User: What kind of surface does the binder cover on this target, a ricin B lectin domain-containing protein from Mucorales? The sequence may be just one domain of it.

Target: MSSGFPENTYFYIKTSTGQNVVDVHQGSIDKTGEDSDNQLWRFENGFLINKKSDLVLDIEGGDLKVEKKILQYDRKHTRAHNQRWGYRDGFVYIRADPRIVLDIKGEDEDEGTKVITFKRKLEDNADQQWIIEPVE

Starting 94-residue minibinder: DLEEILVKIIYKLKKIVEDILSKIENEGDSVSDAELDILQDIHEELWFYMEELLEYPGYQEIVKELDKVRDRFEDAMDSYADDDDDEEEEEEEQ

Predicted structure:
């Protein structure tokens, strides 16, 4: 099965409006800085690896639960279920439980708004829709 | 009939997930990373098919069945997630 992410390239994870991108040095969305490596990710074996830090996108606490903070953390060699992601139908979802997705906390796309895990919404879900934009 | 096909797919995937979960629950450390990847892939496809079926009314009972599978999945994966994922690595011995 395919991950849904581009392979062998860096990409932005953009909000549905295209105005902001995931930037996990603050665990939030932020405006594209165009030259900022901390907003670029590559996919490898389920991991989303930050270009600047080489750390991976991670759910705080190791639990597959909603309303958890998103951060960057050292890539785990085992027990990495909270660090493996997929992309499908606009959702960035945890592969271990696809009902849990990246969400903009409070449904506000303002710069600096935190990114959390949340239950996938079938409707009114713009805050859970992401655009994966490869760099050229 | 698309509804009948979706139900059949869902139950076939559910069976595969449950078989792997039973192996984890009974055999623990013998389960490989590759087997865990297969479990995760199939469990995620199971839910994507369920979402498609939910475009039709009357299938809420199947969701309840899949929620129990998800609980088993979470419990199984928690046995592999004892480590704090934010602060430490446990892979080195000194």
């Amino acid at each position: 099965m395919s991950s849904g992410f581009p392979e062998n390239t860096y990409f932005y994870i953009k909000t549905s409006t295209g105005q902001n991108v995931v930037d996990v040095h603050q665990g939030s969305i932020d405006k594209t800085g165009e030259d900022s490596d901390n907003q670029l990710w590559r996919f490898e074996n389920g991991f989303l690896i930050n270009k600047k830090s080489d750390l991976v996108l991670d759910i705080e606490g190791g639990d597959l639960k909603v309303e958890k903070k998103i951060l960057q953390y050292d890539r785990k060699h085992t027990r990495a279920h909270n660090q493996r992601w997929g992309y499908r139908d606009g959702f960035v979802y945890i592969r271990a439980d696809p009902r849990i997705v990246l969400d903009i906390k409070g449904e506000d796309e303002d710069e600096g708004t935190k990114v959390i895990t949340f239950k996938r919404k079938l409707e009114d879900n713009a805050d859970q829709q992401w655009i994966i934009e490869p760099v050229e | 009939d698309l509804e009948e096909i979706l139900v059949k797919i869902i139950y076939k995937l559910k069976k595969i997930v449950e078989d792997i979960l039973s192996k984890i629950e009974n055999e623990g450390d013998s389960v490989s990373d590759a087997e865990l990847d297969i479990l995760q892939d199939i469990h995620e496809e199971l839910w994507f098919y369920m979402e498609e079926l939910l475009e039709y009314p009357g299938y809420q009972e199947i969701v309840k069945e899949l929620d129990k599978v998800r609980d088993r999945f979470e419990d199984a994966m928690d046995s592999y997630a004892d480590d704090d994922d934010d602060e430490e690595e446990e892979e080195e011995e000194q």

Model: The site consists mostly of target loops, including the N-terminus, H77 to H81 and R95 to R99, with R88 and Y93 contributed by strands. It mixes arginines with nonpolar side chains. All structures and outcomes here are computed, so experiments might tell a different story.

User: Each mutant is compared with the parent, the best design so far. What does M77A, in binder helix 3, do?

Model: It is predicted to be harmless, but no help. The starting design has no reliable placement on the target, and trimming methionine to alanine does not supply one.

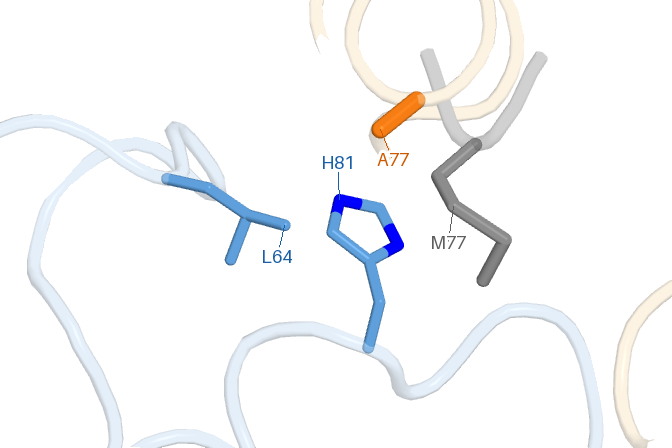
M77A near target L64 and H81, with the old side chain gray, the new one orange and target residues blue. Dashes in these pictures mark polar contacts in a single prediction; the text goes by what most predictions agree on, which may be fewer bonds.

User: And D41E, in helix 2?

Model: The calculation has no real preference. The side chain grows longer and keeps its charge, while the binder's placement stays uncertain.

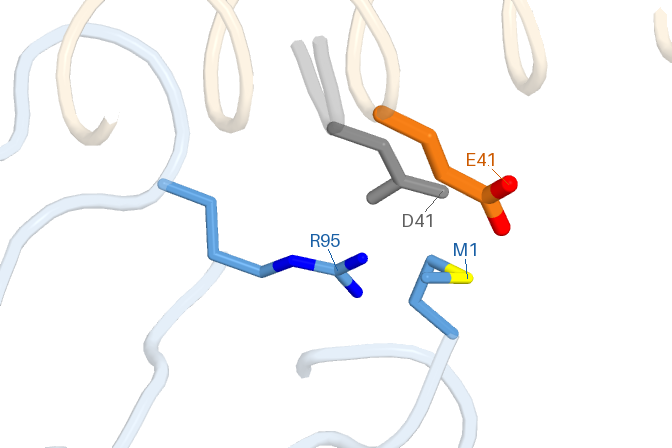
D41E with target M1 and R95.

User: What about D41S+M77R?

Model: This mutant is a poorer predicted binder. It removes an acid and adds a base, which might suit an arginine-bearing surface badly, but neither design docks reliably enough for contacts to explain the loss.

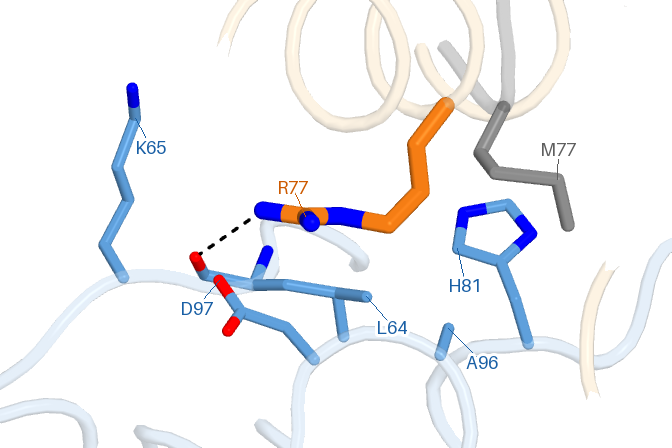
M77R with target L64, K65, H81, A96 and D97.

User: How does H43Y, in helix 2, fare?

Model: It outperforms the parent in silico by a wide margin. A well-defined complex appears, in which Y43 rests against target A96 and hydrogen bonds to its backbone. Tyrosine reaches farther than histidine, and its ring and hydroxyl plausibly anchor the helix on this loop. H43Y becomes the parent.

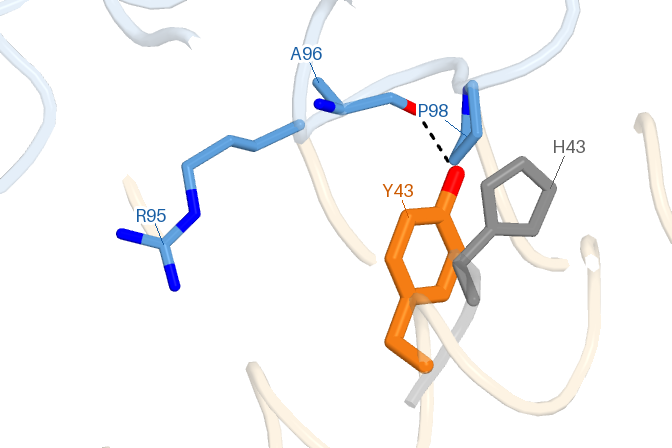
H43Y with target R95, A96 and P98.

User: What happens with E51R+D67S, in helices 2 and 3?

Model: The pair is predicted to be very harmful. In the parent, E51 lies against target R99 and D67 forms a salt bridge with it; the mutant loses its defined placement. Removing both acids and putting a positive charge near that arginine is a likely cause, though the changes are not separated.

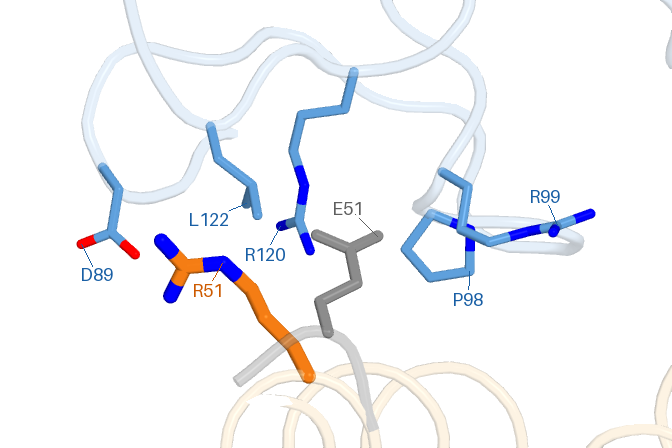
E51R with target D89, P98, R99, R120 and L122.

User: And F48R, in helix 2?

Model: The calculation disfavors it. F48 sits against target R88, Y93 and P98, whereas R48 finds no lasting partner and the binder docks differently. An aromatic ring probably suits this patch better than a flexible side chain sharing the charge of target R88.

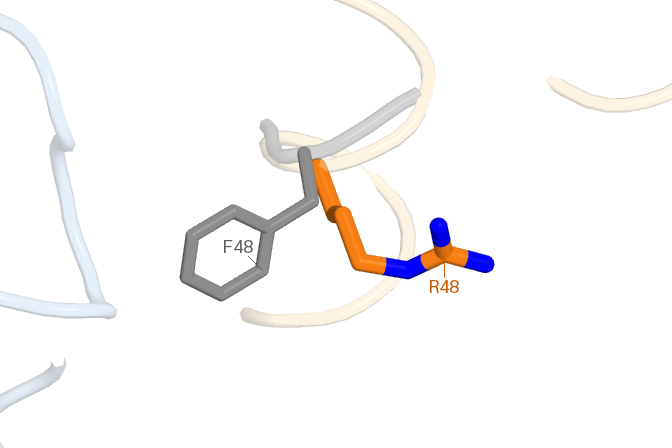
F48R, with the old binder laid onto the new pose and no target residue close enough to draw.

User: What does D82L do in helix 3?

Model: It comes out level with the parent in silico. D82 only grazes target T78, and leucine makes fuller contact, but that apparently counts for little.

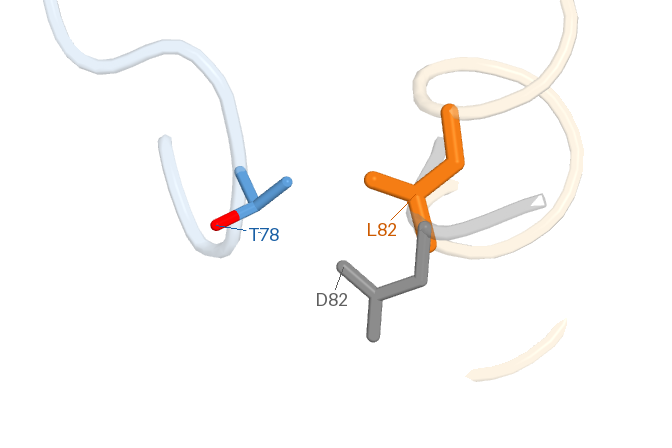
D82L with target T78.

User: How about D78S, in the same helix?

Model: This is predicted to be harmless, without a gain. D78 lies against target R79 and hydrogen bonds to its backbone and to target H81. Serine loses the H81 bond but stays against R79, bonding backbone to backbone. The binder shifts and its D82 meets target H77, which may compensate.

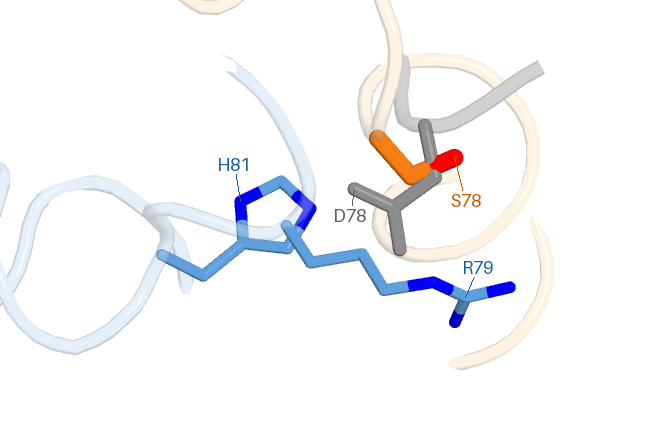
D78S with target R79 and H81.

User: What about F48W+E74H, in helices 2 and 3?

Model: The calculation neither favors nor disfavors it. W48 keeps the phenylalanine's partners and also reaches target F91 and R120. H74 keeps the glutamate's contact and backbone hydrogen bond with target H81, then adds contact with target A96 and a bond to its backbone. More contacts do not guarantee a better prediction, and the parent stays.

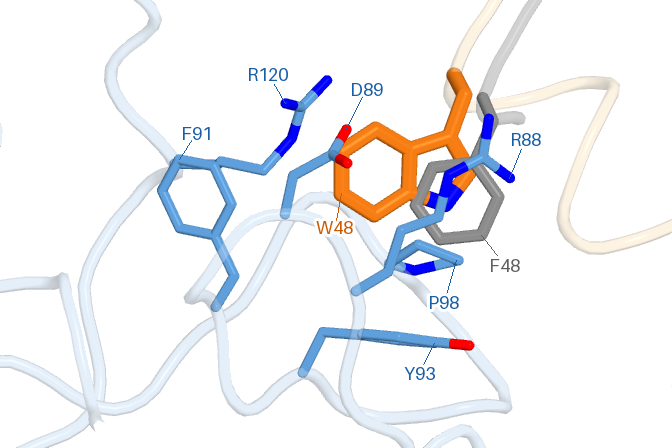
F48W with target R88, D89, F91, Y93, P98 and R120.

User: And E44D+D78L, also in helices 2 and 3?

Model: It underperforms severely in silico. The parent's E44 lies against target Y93 and R95, hydrogen bonding to the first and forming a salt bridge with the second; the mutant no longer docks convincingly. Aspartate may be too short for those bonds, and leucine cannot make the side-chain hydrogen bonds of D78. Either or both could be responsible.

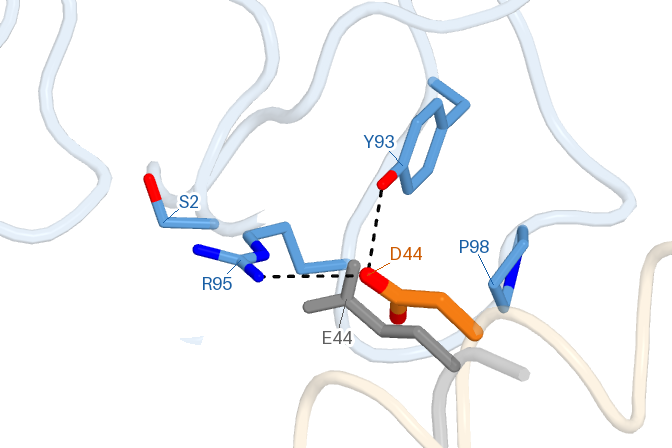
E44D with target S2, Y93, R95 and P98.

User: What does E55Y, in helix 2, do?

Model: Predicted binding is about unchanged. Glutamate and tyrosine both lean on target L122, so the ring appears to add little.

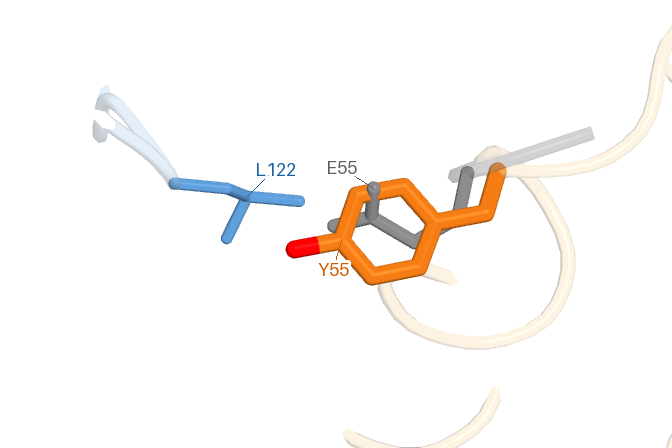
E55Y with target L122.

User: How does E44N fare?

Model: It is a better predicted binder and becomes the parent. Asparagine gives up the salt bridge to target R95, keeps the hydrogen bond and contact with target Y93, and touches target P98. The binder shifts: its D37, Y43 and R70 gain contact with target S2, P98 and A96, respectively. Meanwhile its F48 leaves target R88 and Y93, and its D67 loses the bridge to target R99. A neutral residue may sit more comfortably beside the target's tyrosine and proline, though the rearrangement clouds the explanation.

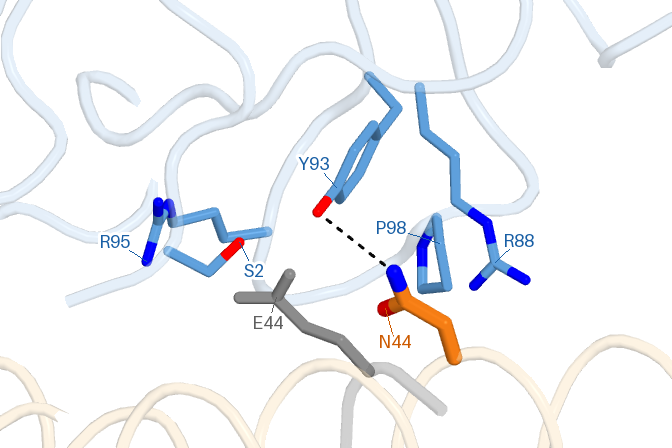
E44N with target S2, R88, Y93, R95 and P98.

User: And Q40M+N44E, both in helix 2?

Model: The calculation strongly disfavors it. The parent's Q40 lies along target R95 and hydrogen bonds to its backbone, while N44 meets target Y93 and P98; the mutant has no dependable placement. Since the previous parent docked with E44, suspicion falls on methionine, which lacks glutamine's hydrogen-bonding amide.

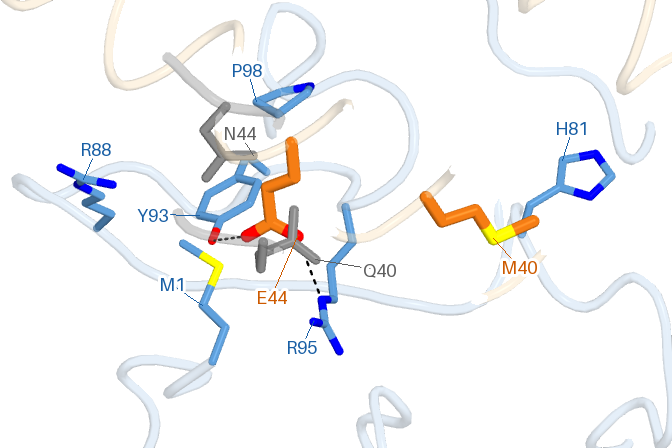
Q40M+N44E with target M1, H81, R88, Y93, R95 and P98.

User: What about Q40D+D78S?

Model: This is a much poorer predicted binder. The defined complex disappears, and with it Q40's bond to target R95. So do D78's contacts, which in this parent include hydrogen bonds to the backbone of target R79 and A80 and a salt bridge with target R84. Aspartate is shorter than glutamine and cannot donate the same hydrogen bond. D78S was tolerated before, which points toward Q40D, but that was in a different parent.

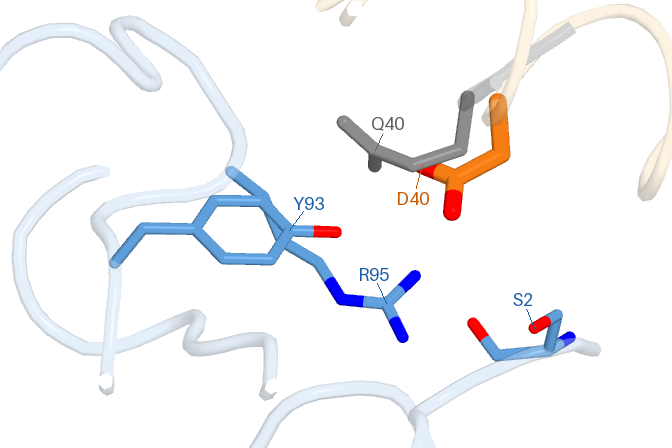
Q40D with target S2, Y93 and R95, the mutant laid onto the parent's pose.

User: What does E74M do?

Model: It is predicted to be harmful. Methionine keeps the glutamate's contacts with target H81 and A96, reaches target L64 and makes a backbone hydrogen bond to H81. However, the binder shifts. Its D37, E51 and R70 lose contact with target S2, R99 and A96, respectively, while its D67, R70 and D78 gain interactions with target R99, D97 and H81. This mixed exchange does not clearly explain the loss.

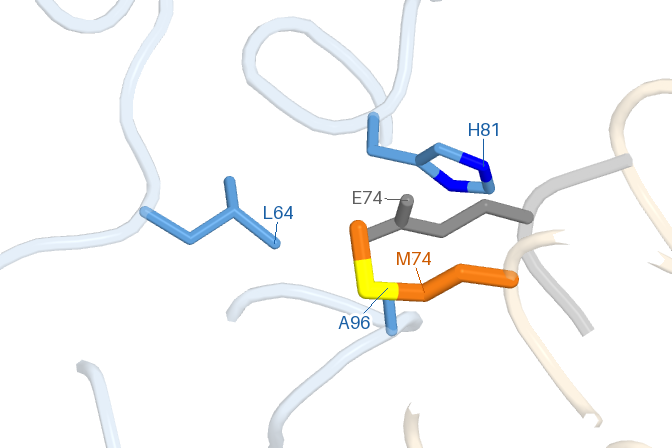
E74M with target L64, H81 and A96.

User: And N44I+E74M?

Model: The pair outperforms the parent in silico and replaces it. I44 gives up the hydrogen bond to target Y93 and the contact with P98, settling against target Y93 and R95. M74 again meets target L64, H81 and A96. As the binder shifts, its Q40 moves from target R95 to M1, its D41 bonds to the backbone of target S2 as its D37 leaves that residue, and its F48 regains target R88.

Because E74M alone is disfavored, isoleucine makes the difference in this background, perhaps by fitting against the tyrosine ring and the arginine's hydrocarbon stem. Whether it needs M74 is unknown.

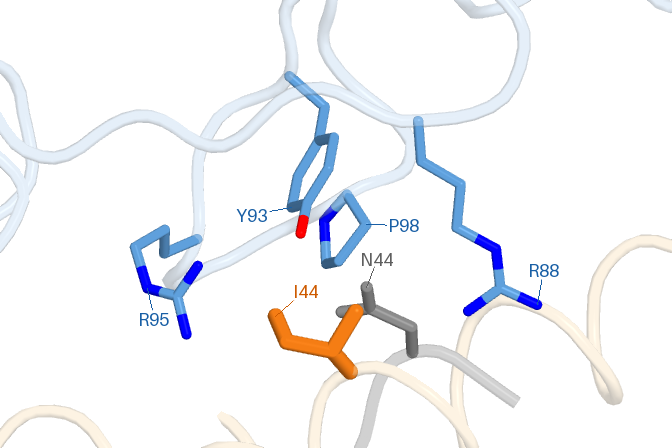
N44I with target R88, Y93, R95 and P98.

User: How about I44L+D84Q, with position 84 in a binder loop?

Model: This mutant is a poorer predicted binder. Position 84 has no persistent target contact in either design. Leucine keeps target Y93 but trades R95 for R88 and P98. Binder F48 loses target Y93 and P98, and binder D41 loses its bond to target S2. Binder Q40 and E51 gain polar interactions with target R95 and R120, apparently not enough. Leucine's different branching may displace F48, although D84Q is not ruled out.

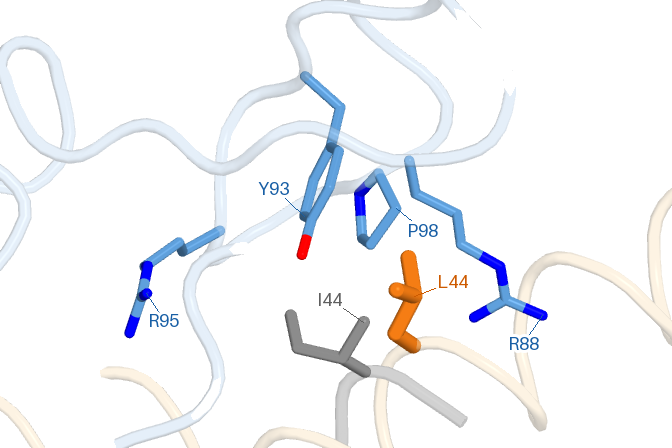
I44L with target R88, Y93, R95 and P98.

User: What does R70K, in helix 3, do?

Model: It is predicted to be harmless, with no advantage. Lysine preserves both the salt bridge to target D97 and the proximity to the like-charged target R99. Binder Q40 loses contact with target M1 at little apparent cost.

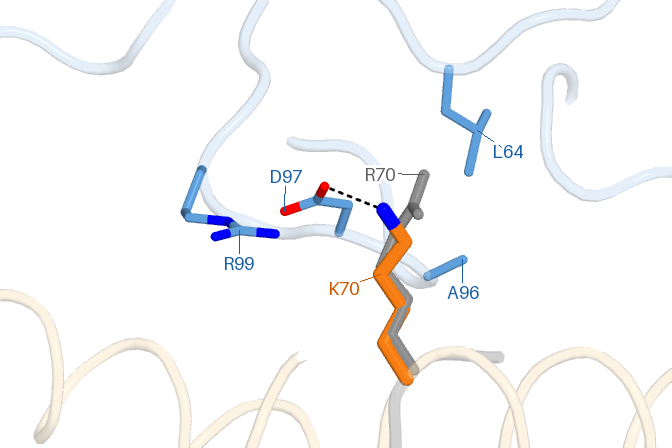
R70K with target L64, A96, D97 and R99.

User: And D67L+D84H?

Model: The calculation rates it about equal to the parent. Leucine loses the salt bridge and only brushes target R99, position 84 still has no lasting contact, and binder R70 gains target A96. The bridge seems dispensable here, which hints that E51R mattered more in E51R+D67S.

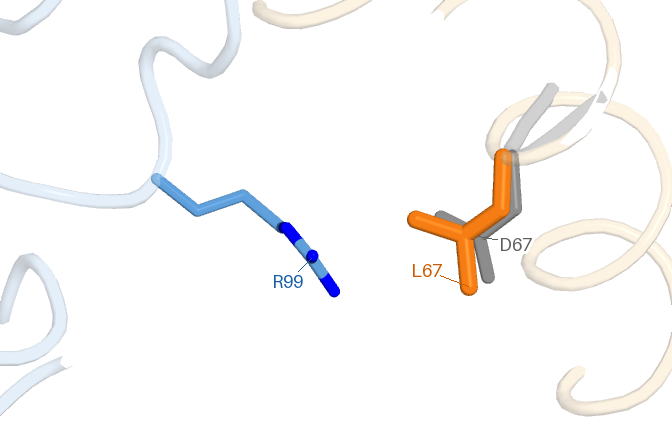
D67L with target R99.

User: Which design is best overall?

Model: The one carrying H43Y+E44I+E74M, which far outperforms the start in silico and has a confidently modelled interface.

Final design: DLEEILVKIIYKLKKIVEDILSKIENEGDSVSDAELDILQDIYIELWFYMEELLEYPGYQEIVKELDKVRDRFMDAMDSYADDDDDEEEEEEEQ

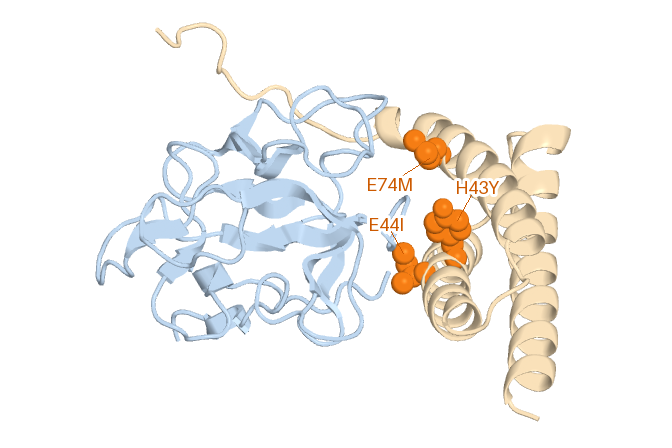
The whole final complex, with the target pale blue, the binder pale orange and side chains that differ from the start as orange spheres.

User: What does this target want from a binder?

Model: The predictions favor a nonpolar patch on binder helix 2 covering target Y93, A96 and P98. Tyrosine at 43 has the clearest support, contacting target A96 and bonding to its backbone. Position 48 prefers an aromatic ring, and neighboring binder W47 lies against target P98 and R99. At 44, asparagine beats glutamate, and isoleucine does better still when paired with M74, which lies against target L64, H81 and A96 but is disfavored alongside N44.

Polar residues surround this patch. The modelled interface has binder E45 paired with target R88, binder E51 beside target R99, arginine or lysine at 70 paired with target D97, and binder D78 bonding to target R79 and H81. Binder positions 55, 67 and 82 tolerate the changes tried.

The calculation argues against arginine at 48. Less certainly, since they come in pairs, it also argues against arginine at 51, aspartate or leucine at 44, and methionine or aspartate in place of Q40. Overall, it favors side chains that seat both helices well over those that merely add contacts.